Scientist: A glutamate on one strand of our target, the 8-oxo-dGTP diphosphatase from Acidobacteriota, is held by both backbone and side-chain hydrogen bonds from a loop of our starting antibody Fv.

The target sequence is: MRDVVVSAAVIERDDAFLLTRRAVDTHLGGRWEFPGGKAEAGETLDATLVREIREELGCGVEVGPLLLTTRHAYPDVHVELHFFSARLVGEPLPQLGQEMRWVARDALEALYLPEADADLVAMLTATDRAPEVHE

The starting Fv is: VH: QVQLVQSGAEVVKPGASVKVSCKASGYTSNNYSIHWVRQAPGQGLEWIGSITIFSGITNYAQKFQGRATLTVDTSISTAYMELSRLRSDDTAVYYCTRMVLGGGIRIDVWGKGTTVTVSS VL: DIVMTQTPLSLSVTPGQPASISCKSSQSSSQSILRLGLSWYLQKPGQSPQSLIYKASNRHSGVPDRFSGSGSGTDFTLKISRVEAEDVGVYYCGQLLFYPITFGSGTKVEIK

Predicted starting complex, target first:
Amino acid sequence: MRDVVVSAAVIERDDAFLLTRRAVDTHLGGRWEFPGGKAEAGETLDATLVREIREELGCGVEVGPLLLTTRHAYPDVHVELHFFSARLVGEPLPQLGQEMRWVARDALEALYLPEADADLVAMLTATDRAPEVHE
Amino acid sequence: QVQLVQSGAEVVKPGASVKVSCKASGYTSNNYSIHWVRQAPGQGLEWIGSITIFSGITNYAQKFQGRATLTVDTSISTAYMELSRLRSDDTAVYYCTRMVLGGGIRIDVWGKGTTVTVSS
Amino acid sequence: DIVMTQTPLSLSVTPGQPASISCKSSQSSSQSILRLGLSWYLQKPGQSPQSLIYKASNRHSGVPDRFSGSGSGTDFTLKISRVEAEDVGVYYCGQLLFYPITFGSGTKVEIK
């Protein structure tokens, strides 16, 4: 039984979100994910994102406020996932052989994503309805 | 009901420092951040910076970087803002606010404000 | 820095009439999620600000339903369906999604 803390970036451009798919994940069924990774010992969650984005995409990132924290239990690991708003500094270019895609907001729900991302996707794809419709 | 109770008014001289406290009372957890916002007389709202209570991570507006210091003492649920090298244009009401995430990112509580007057 | 531009800067309203306040973000073409942190506040005379709207259209608890927010992308609106005397004050929009957090310059609402 292990606890893992993950930091992930929500990066939007022109109503589309940046997602990546590792080569190993295409072998394992092709899950897409928001860019990020595991926090290292003594590393803050924003520093985790800066390091991971540089490593994966070869560019900088301005880390914004925390949008959502989720917790998800898998058989052998408990994942605590922190989603931050973020903006790229420079242009992303995959550095590790991963696929990269700008996914339209209305296409996020059809995308194969980890179960831990479900609440974020619901937040990002929610319609802009007035809350007083029923009144 | 959560309240943010701020320390009292301060009158200070140019070049000095001020430290304003902000105590959270009522039902609280460590799952929030404290954001400091000031308002000079007759002016709008200006964000100074934030501190995330759980992690202690701080963020500052560039204008205040190097002059503002945000800290928290979780044992007494109190956040602090220290502003150094004060100038007359730092005269303002300083608010602490609570930012939360559940149901959407939002400021759900405003402190009453602490008037800081920088007077020569 | 994201600049939030409010219009009008001042608004004089006959009691019982509607009012509308615009808030426009300088983030023009690349960020549609700004609505997730788009907020509205009222500062009544002599008081601290109070939160009215979050997520562009959600009312905070206790906020009367005559207040409504809308918008997406870069353009947001606060509407008051019928202005009452207690609604007098300065209204601010704010974006909470990117650092530095920024507010509009305010819209002063008065009763004429």
């Amino acid at each position: 039984m292990r606890d893992v803390v993950v930091s992930a970036a929500v990066i939007e451009r022109d109503d589309a979100f940046l997602l990546t798919r590792r080569a190993v994940d295409t072998h394992l069924g092709g899950r897409w994910e928001f860019p990020g990774g595991k926090a290292e010992a003594g590393e803050t969650l924003d520093a985790t994102l800066v390091r991971e984005i540089r490593e994966e995409l070869g560019c900088g990132v301005e880390v914004g406020p925390l949008l959502l924290t989720t917790r998800h239990a898998y058989p052998d690991v408990h994942v605590e996932l922190h989603f931050f708003s973020a903006r790229l500094v420079g242009e992303p270019l995959p550095q590790l052989g991963q696929e990269m895609r700008w996914v339209a907001r209305d296409a996020l729900e059809a995308l194969y994503l980890p179960e831990a991302d479900a609440d974020l996707v619901a937040m990002l794809t929610a319609t802009d309805r007035a809350p007083e419709v029923h009144e | 009901q959560v309240q943010l109770v701020q320390s009292g008014a301060e009158v200070v001289k140019p070049g000095a420092s001020v430290k304003v406290s902000c105590k959270a009372s009522g039902y609280t957890s460590n799952n929030y951040s404290i954001h400091w916002v000031r308002q000079a007389p007759g002016q709008g709202l200006e964000w100074i910076g934030s501190i995330t209570i759980f992690s202690g991570i701080t963020n500052y507006a560039q204008k205040f970087q190097g002059r503002a210091t945000l800290t928290v003492d979780t044992s007494i649920s109190t956040a602090y803002m220290e502003l150094s090298r004060l100038r007359s244009d730092d005269t303002a009401v300083y608010y602490c606010t609570r930012m939360v995430l559940g149901g959407g990112i939002r400021i759900d509580v405003w402190g009453k404000g602490t008037t800081v007057t920088v007077s020569s | 820095d994201i600049v939030m531009t409010q219009t009008p800067l001042s608004l004089s309203v006959t009691p019982g009439q509607p009012a509308s306040i615009s808030c426009k973000s300088s983030q023009s073409s690349s960020q549609s999620i700004l609505r997730l942190g788009l907020s509205w506040y009222l500062q009544k005379p002599g008081q601290s600000p109070q939160s009215l709207i979050y997520k562009a259209s959600n009312r905070h608890s206790g906020v009367p339903d005559r207040f409504s927010g809308s918008g997406s992308g870069t353009d947001f609106t606060l509407k008051i369906s019928r202005v009452e005397a207690e609604d007098v004050g300065v209204y601010y929009c704010g974006q909470l999604l990117f650092y530095p957090i920024t507010f509009g310059s305010g819209t002063k609402v008065e009763i004429k």

How do they meet?

Colleague: Every structure and binding effect here is a model's prediction, with no experiment behind it. I mark the antibody's heavy and light chain residues HC and LC, numbered sequentially along each chain; unmarked residues are the target's.

Your glutamate is Glu12, and the loop is LC CDR-L1. LC CDR-L3 lies against Gly64, Pro65, Leu67, Ser85 and Arg87. HC Ile57 touches Thr44 and Asp46, while HC Leu101 meets Leu66 and Leu67.

Scientist: What does LC I33L do?

Colleague: The isoleucine, in CDR-L1, rests against Glu12 and Phe17, and its backbone hydrogen-bonds to Glu12. The mutant is more likely to bind, by the model, and becomes the current lead. Leucine keeps the Glu12 contacts and trades Phe17 for Val10 and Leu67. LC Ser30 now leans on Glu12, and the LC Gln31 backbone bonds to it. Moving the side chain's branch one carbon outward probably lets the loop settle around the glutamate.

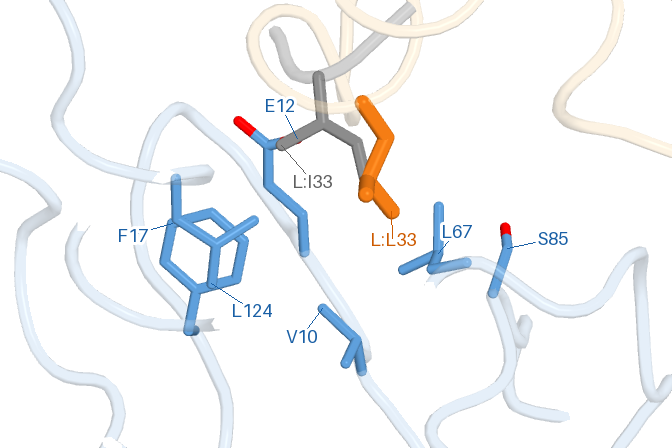
LC I33L near Val10, Glu12, Phe17 and Leu67, with the old side chain gray, the new one orange and target residues blue. Only one of the repeated predictions is pictured each time, with dashes for its possible hydrogen bonds; the text goes by what most predictions agree on, which may be fewer bonds.

Scientist: And LC L97Y, in CDR-L3?

Colleague: That leucine lies against Leu67, with its backbone bonded to Ser85. Tyrosine is predicted to be severely damaging, so leucine stays. No reliable arrangement of the complex emerges. The larger ring may not fit where the loop runs so close to the target's strand.

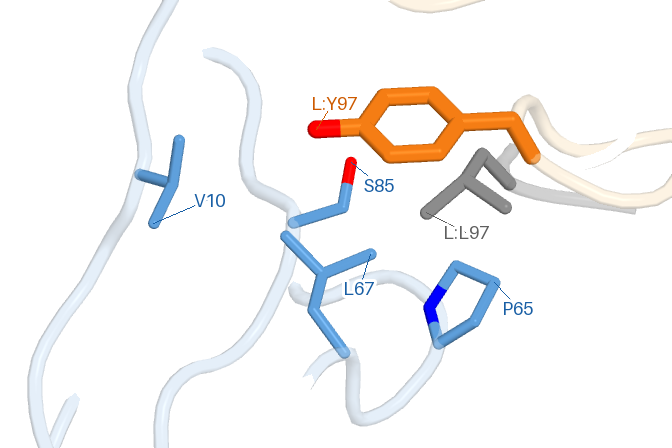
LC L97Y with Val10, Pro65, Leu67 and Ser85.

Scientist: What about LC N58Y?

Colleague: This CDR-L2 asparagine only grazes Ala130 and Pro131, near the target's C terminus. The replacement is predicted to be tolerated, without real gain, and is not kept. Tyrosine reaches His134, but a contact with a possibly mobile tail seems to add little.

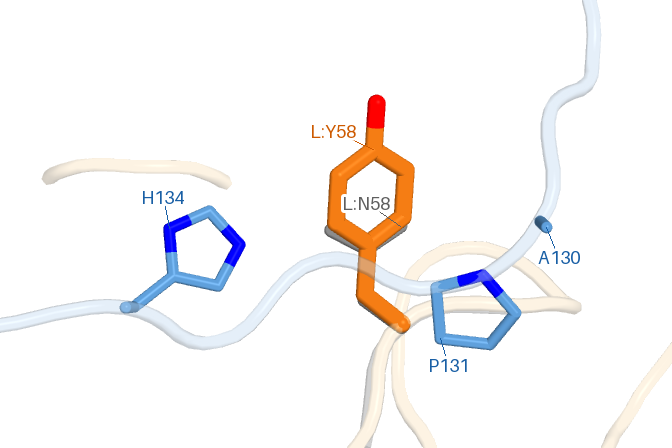
LC N58Y with Ala130, Pro131 and His134.

Scientist: How does LC L33Y fare?

Colleague: The leucine touches Val10, Glu12 and Leu67 and bonds to Glu12 through its backbone. By the model, the mutant is far less likely to bind, and the current lead stands. Tyrosine contacts Val10, Glu12, Phe17 and Leu124, and HC Ile57 picks up Leu45. However, the hydrogen bonds to Glu12 from this position, LC Ser30 and LC Gln31 disappear. The ring probably finds room by displacing the loop, a cost that extra hydrophobic contact does not repay.

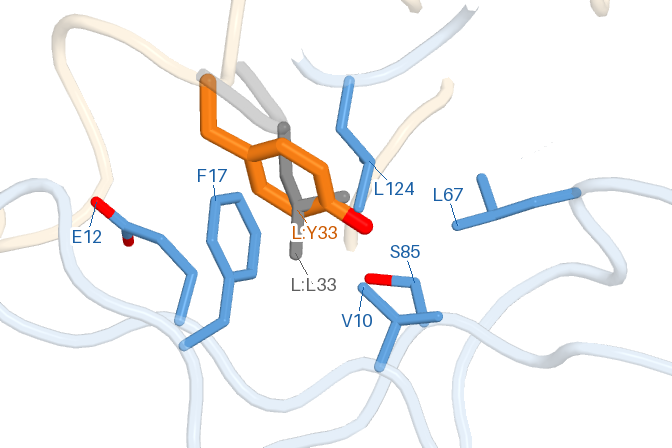
LC L33Y with Val10, Glu12, Phe17 and Leu124.

Scientist: What happens with LC Y54M?

Colleague: This framework tyrosine has no lasting contact with the target. The mutant is about as likely to bind as the current lead, by the model, so tyrosine remains. Methionine does not engage the target either, which presumably explains the indifference.

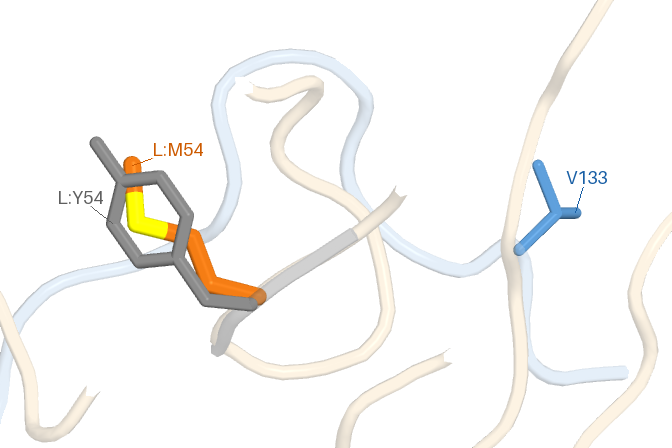
LC Y54M with Val133.

Scientist: And LC S29Q, in CDR-L1?

Colleague: The serine's backbone hydrogen-bonds to the backbone of Asp14. Glutamine is predicted to be tolerated but no better, and is not carried forward. It makes the same bond. Because that link uses only main-chain atoms, the choice between these side chains probably matters little.

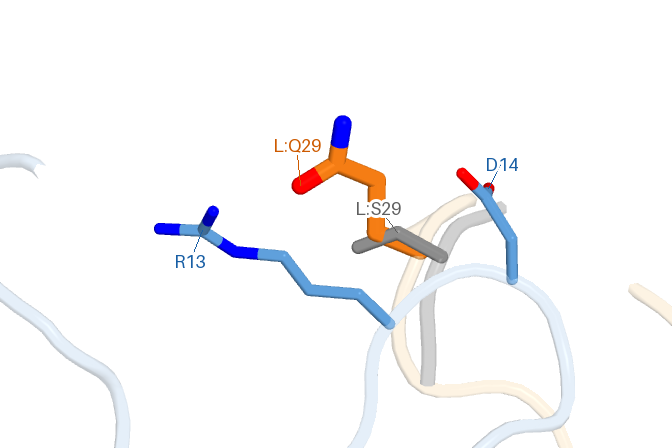
LC S29Q with Arg13 and Asp14.

Scientist: What comes of LC L33M?

Colleague: Again we start from leucine against Val10, Glu12 and Leu67. Methionine is predicted to be damaging, though less so than tyrosine, and leucine is retained. The new residue keeps Val10 and Glu12, including the backbone bond, but touches Phe17 instead of Leu67, and LC Gln31 loses its bond to Glu12. Isoleucine, tyrosine and methionine all touch Phe17 and all lack that neighboring bond, suggesting that leucine's particular shape positions the loop.

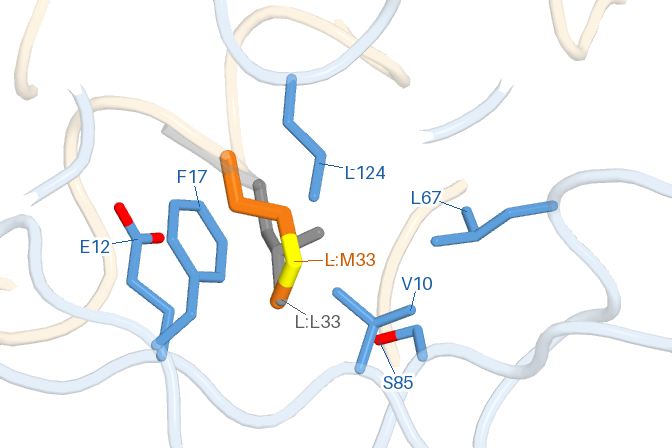
LC L33M with Val10, Glu12, Phe17 and Leu67.

Scientist: How about LC L96Y?

Colleague: This CDR-L3 leucine just brushes Pro65. With tyrosine, the antibody is much less likely to bind, by the model, and the replacement is dropped. The complex cannot be placed with confidence. So faint a contact does not explain the loss, though the leucine might support the loop's shape from within the antibody.

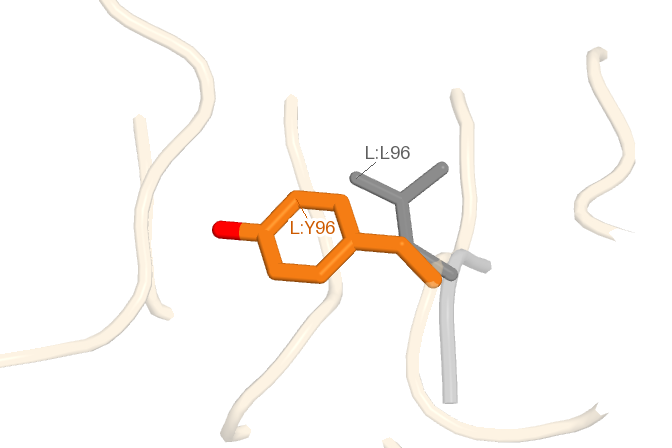
LC L96Y, with no target residue close enough to be drawn.

Scientist: What does the model make of LC R35Y?

Colleague: In the current lead, this CDR-L1 arginine forms a salt bridge with Asp128. The replacement is predicted to be highly damaging, so arginine stays. There is no trustworthy structure to inspect. Removing positive charge near Asp128 could contribute, as could trouble accommodating tyrosine, and this mutant cannot separate the two.

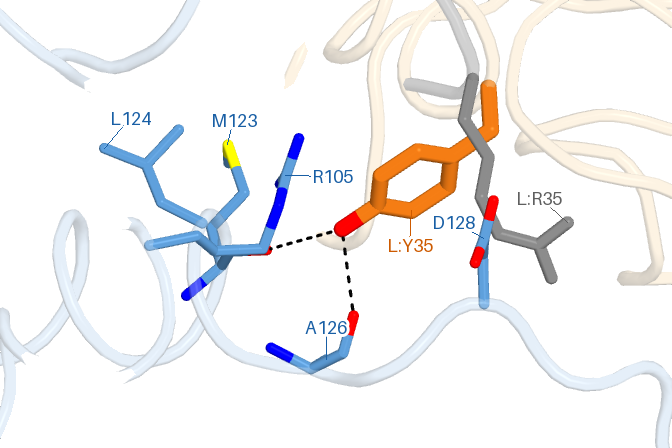
LC R35Y with Arg105, Met123, Ala126 and Asp128.

Scientist: And LC Y99S?

Colleague: The tyrosine, in CDR-L3, covers Gly64 and Pro65, while its backbone bonds to Arg87. Serine leaves the antibody far less likely to bind, by the model, and is not adopted. The binding geometry becomes uncertain. Glycine and proline offer a shallow surface that suits an aromatic ring, and serine probably cannot cover it.

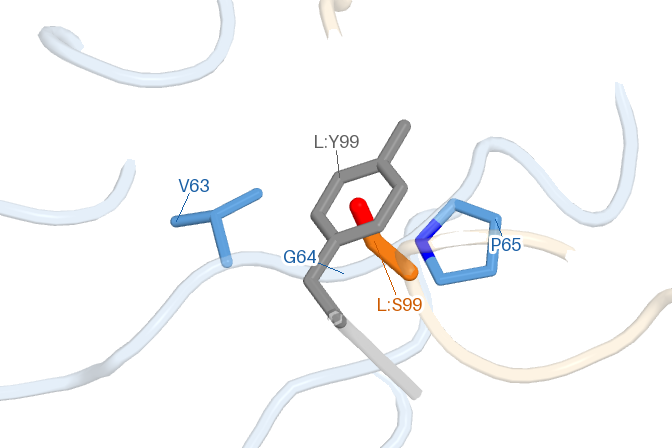
LC Y99S with Val63, Gly64 and Pro65.

Scientist: On the heavy chain, what does HC L101T do?

Colleague: This CDR-H3 leucine sits against Leu66 and Leu67. Threonine is predicted to be advantageous, making LC I33L + HC L101T the current lead. It touches the same target leucines, but the surroundings shift: LC Leu36 gains contact with Leu67 as LC Leu33 loses it, and LC Leu97 settles against Ser85. The smaller side chain may let the light chain seat more comfortably. The shift also suggests that LC Leu33 need not touch Leu67 itself.

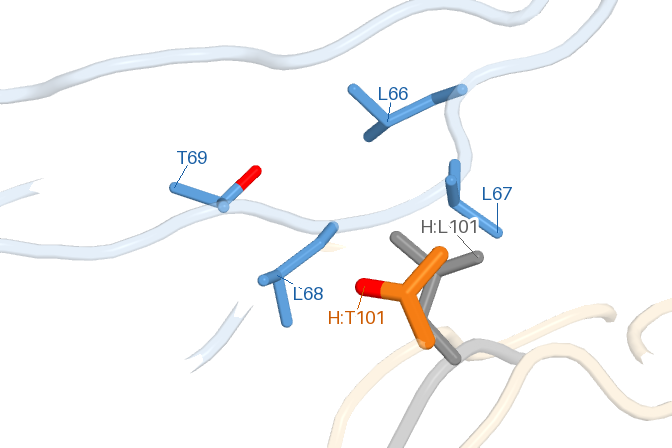
HC L101T with Leu66, Leu67, Leu68 and Thr69.

Scientist: What about LC S32R?

Colleague: This CDR-L1 serine hydrogen-bonds to Glu12 and Asp15, and its backbone also bonds to Glu12. By the model, the mutant is more likely to bind, and the replacement joins the current lead. Arginine gives up the serine's side-chain bonds but keeps the backbone one. It stretches along Phe17 and Arg105, hydrogen-bonds to the backbones of Met123, Leu124 and Ala126, and forms a salt bridge with Asp128. Carbonyls exposed at the end of a helix suit a positively charged guanidinium group, and these gains apparently outweigh repulsion from nearby Arg105.

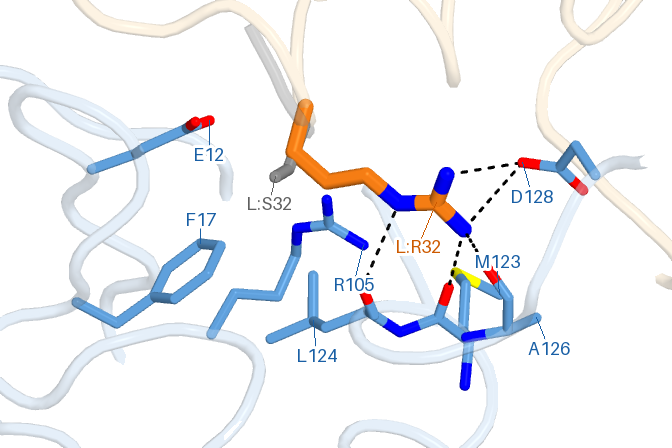
LC S32R with Glu12, Phe17, Arg105, Met123, Leu124, Ala126 and Asp128.

Scientist: How does LC Y99L turn out?

Colleague: It replaces the tyrosine that lies over Gly64 and Pro65 and bonds through its backbone to Arg87. Leucine is predicted to be very damaging, and the current lead is unchanged. The model settles on no dependable complex. Since neither small, polar serine nor hydrophobic leucine substitutes, the patch probably favors a broad, flat ring.

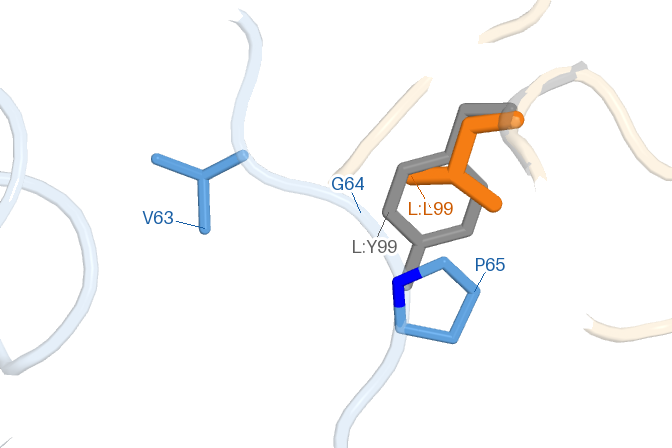
LC Y99L laid onto the earlier design's pose, with Val63, Gly64 and Pro65.

Scientist: And LC S30G?

Colleague: This CDR-L1 serine presses against Glu12 and hydrogen-bonds to that residue's backbone. The glycine mutant is much less likely to bind, by the model, so serine is kept. Glycine hardly reaches Glu12, and the losses spread: LC Ser29 loses its bond to Asp14, LC Arg32 its bond to Met123, and LC Leu97 its close packing with Ser85. Removing the hydroxyl while adding backbone flexibility probably loosens the whole loop.

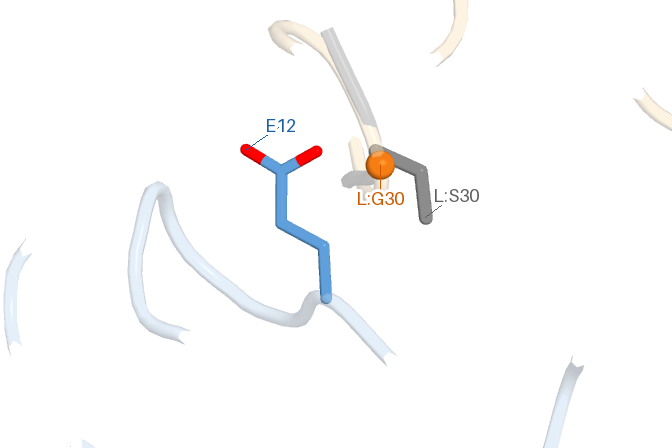
LC S30G with Glu12.

Scientist: What happens with LC R35F?

Colleague: The arginine now lies against Asp128 as well as forming a salt bridge with it. Phenylalanine is predicted to be tolerated, with no clear benefit, so arginine remains. The ring still touches Asp128, without the charge pairing. That contrasts with tyrosine here, perhaps because LC Arg32 now supplies its own salt bridge to Asp128. But the two mutants differ in both background and a hydroxyl group, so the cause is unresolved.

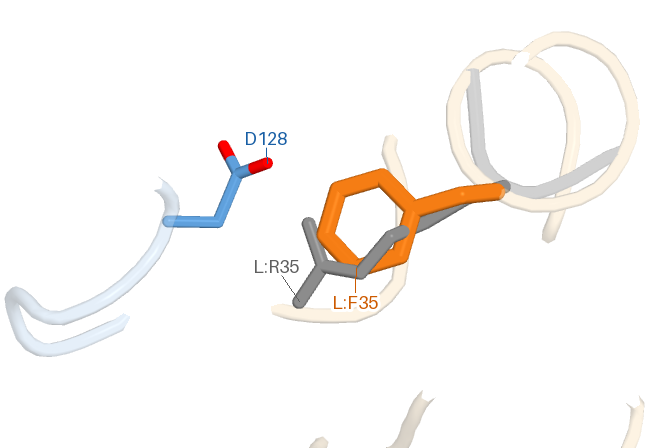
LC R35F with Asp128.

Scientist: Which design comes out best overall?

Colleague: LC I33L + HC L101T + LC S32R. By the model, it is far more likely to bind than the starting Fv, and its interface is predicted with confidence.

Its sequence is: VH: QVQLVQSGAEVVKPGASVKVSCKASGYTSNNYSIHWVRQAPGQGLEWIGSITIFSGITNYAQKFQGRATLTVDTSISTAYMELSRLRSDDTAVYYCTRMVTGGGIRIDVWGKGTTVTVSS VL: DIVMTQTPLSLSVTPGQPASISCKSSQSSSQRLLRLGLSWYLQKPGQSPQSLIYKASNRHSGVPDRFSGSGSGTDFTLKISRVEAEDVGVYYCGQLLFYPITFGSGTKVEIK

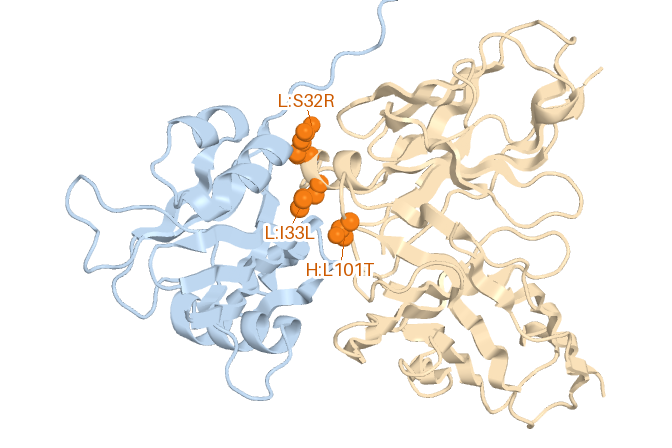
The whole final complex, with the target pale blue, the antibody pale orange and the side chains of LC I33L + HC L101T + LC S32R as orange spheres.

Scientist: So what does this target want from a binder?

Colleague: The predictions favor an LC CDR-L1 closely fitted around Glu12, with a hydrogen-bonding serine at LC 30 and backbone bonds from LC 31 through LC 33. They prefer leucine at LC 33, beside Val10, and arginine at LC 32, long enough to reach the helix end and Asp128. With that arginine present, LC 35 accepts either arginine or phenylalanine.

Along Gly64 to Leu67, they favor tyrosine at LC 99, leucine at LC 97, and compact threonine over leucine at HC 101. HC Ile57, LC Leu36 and LC Phe98 also contact the target, but their preferences are unexplored. The replacements at LC 29, LC 54 and LC 58 make little predicted difference.

The predictions argue against glycine at LC 30, methionine at LC 33, and serine or leucine at LC 99. They also disfavor tyrosine at LC 33, LC 96 and LC 97, and at LC 35 at least in the earlier background. Added bulk looks a poor trade when it costs the hydrogen bonds around Glu12.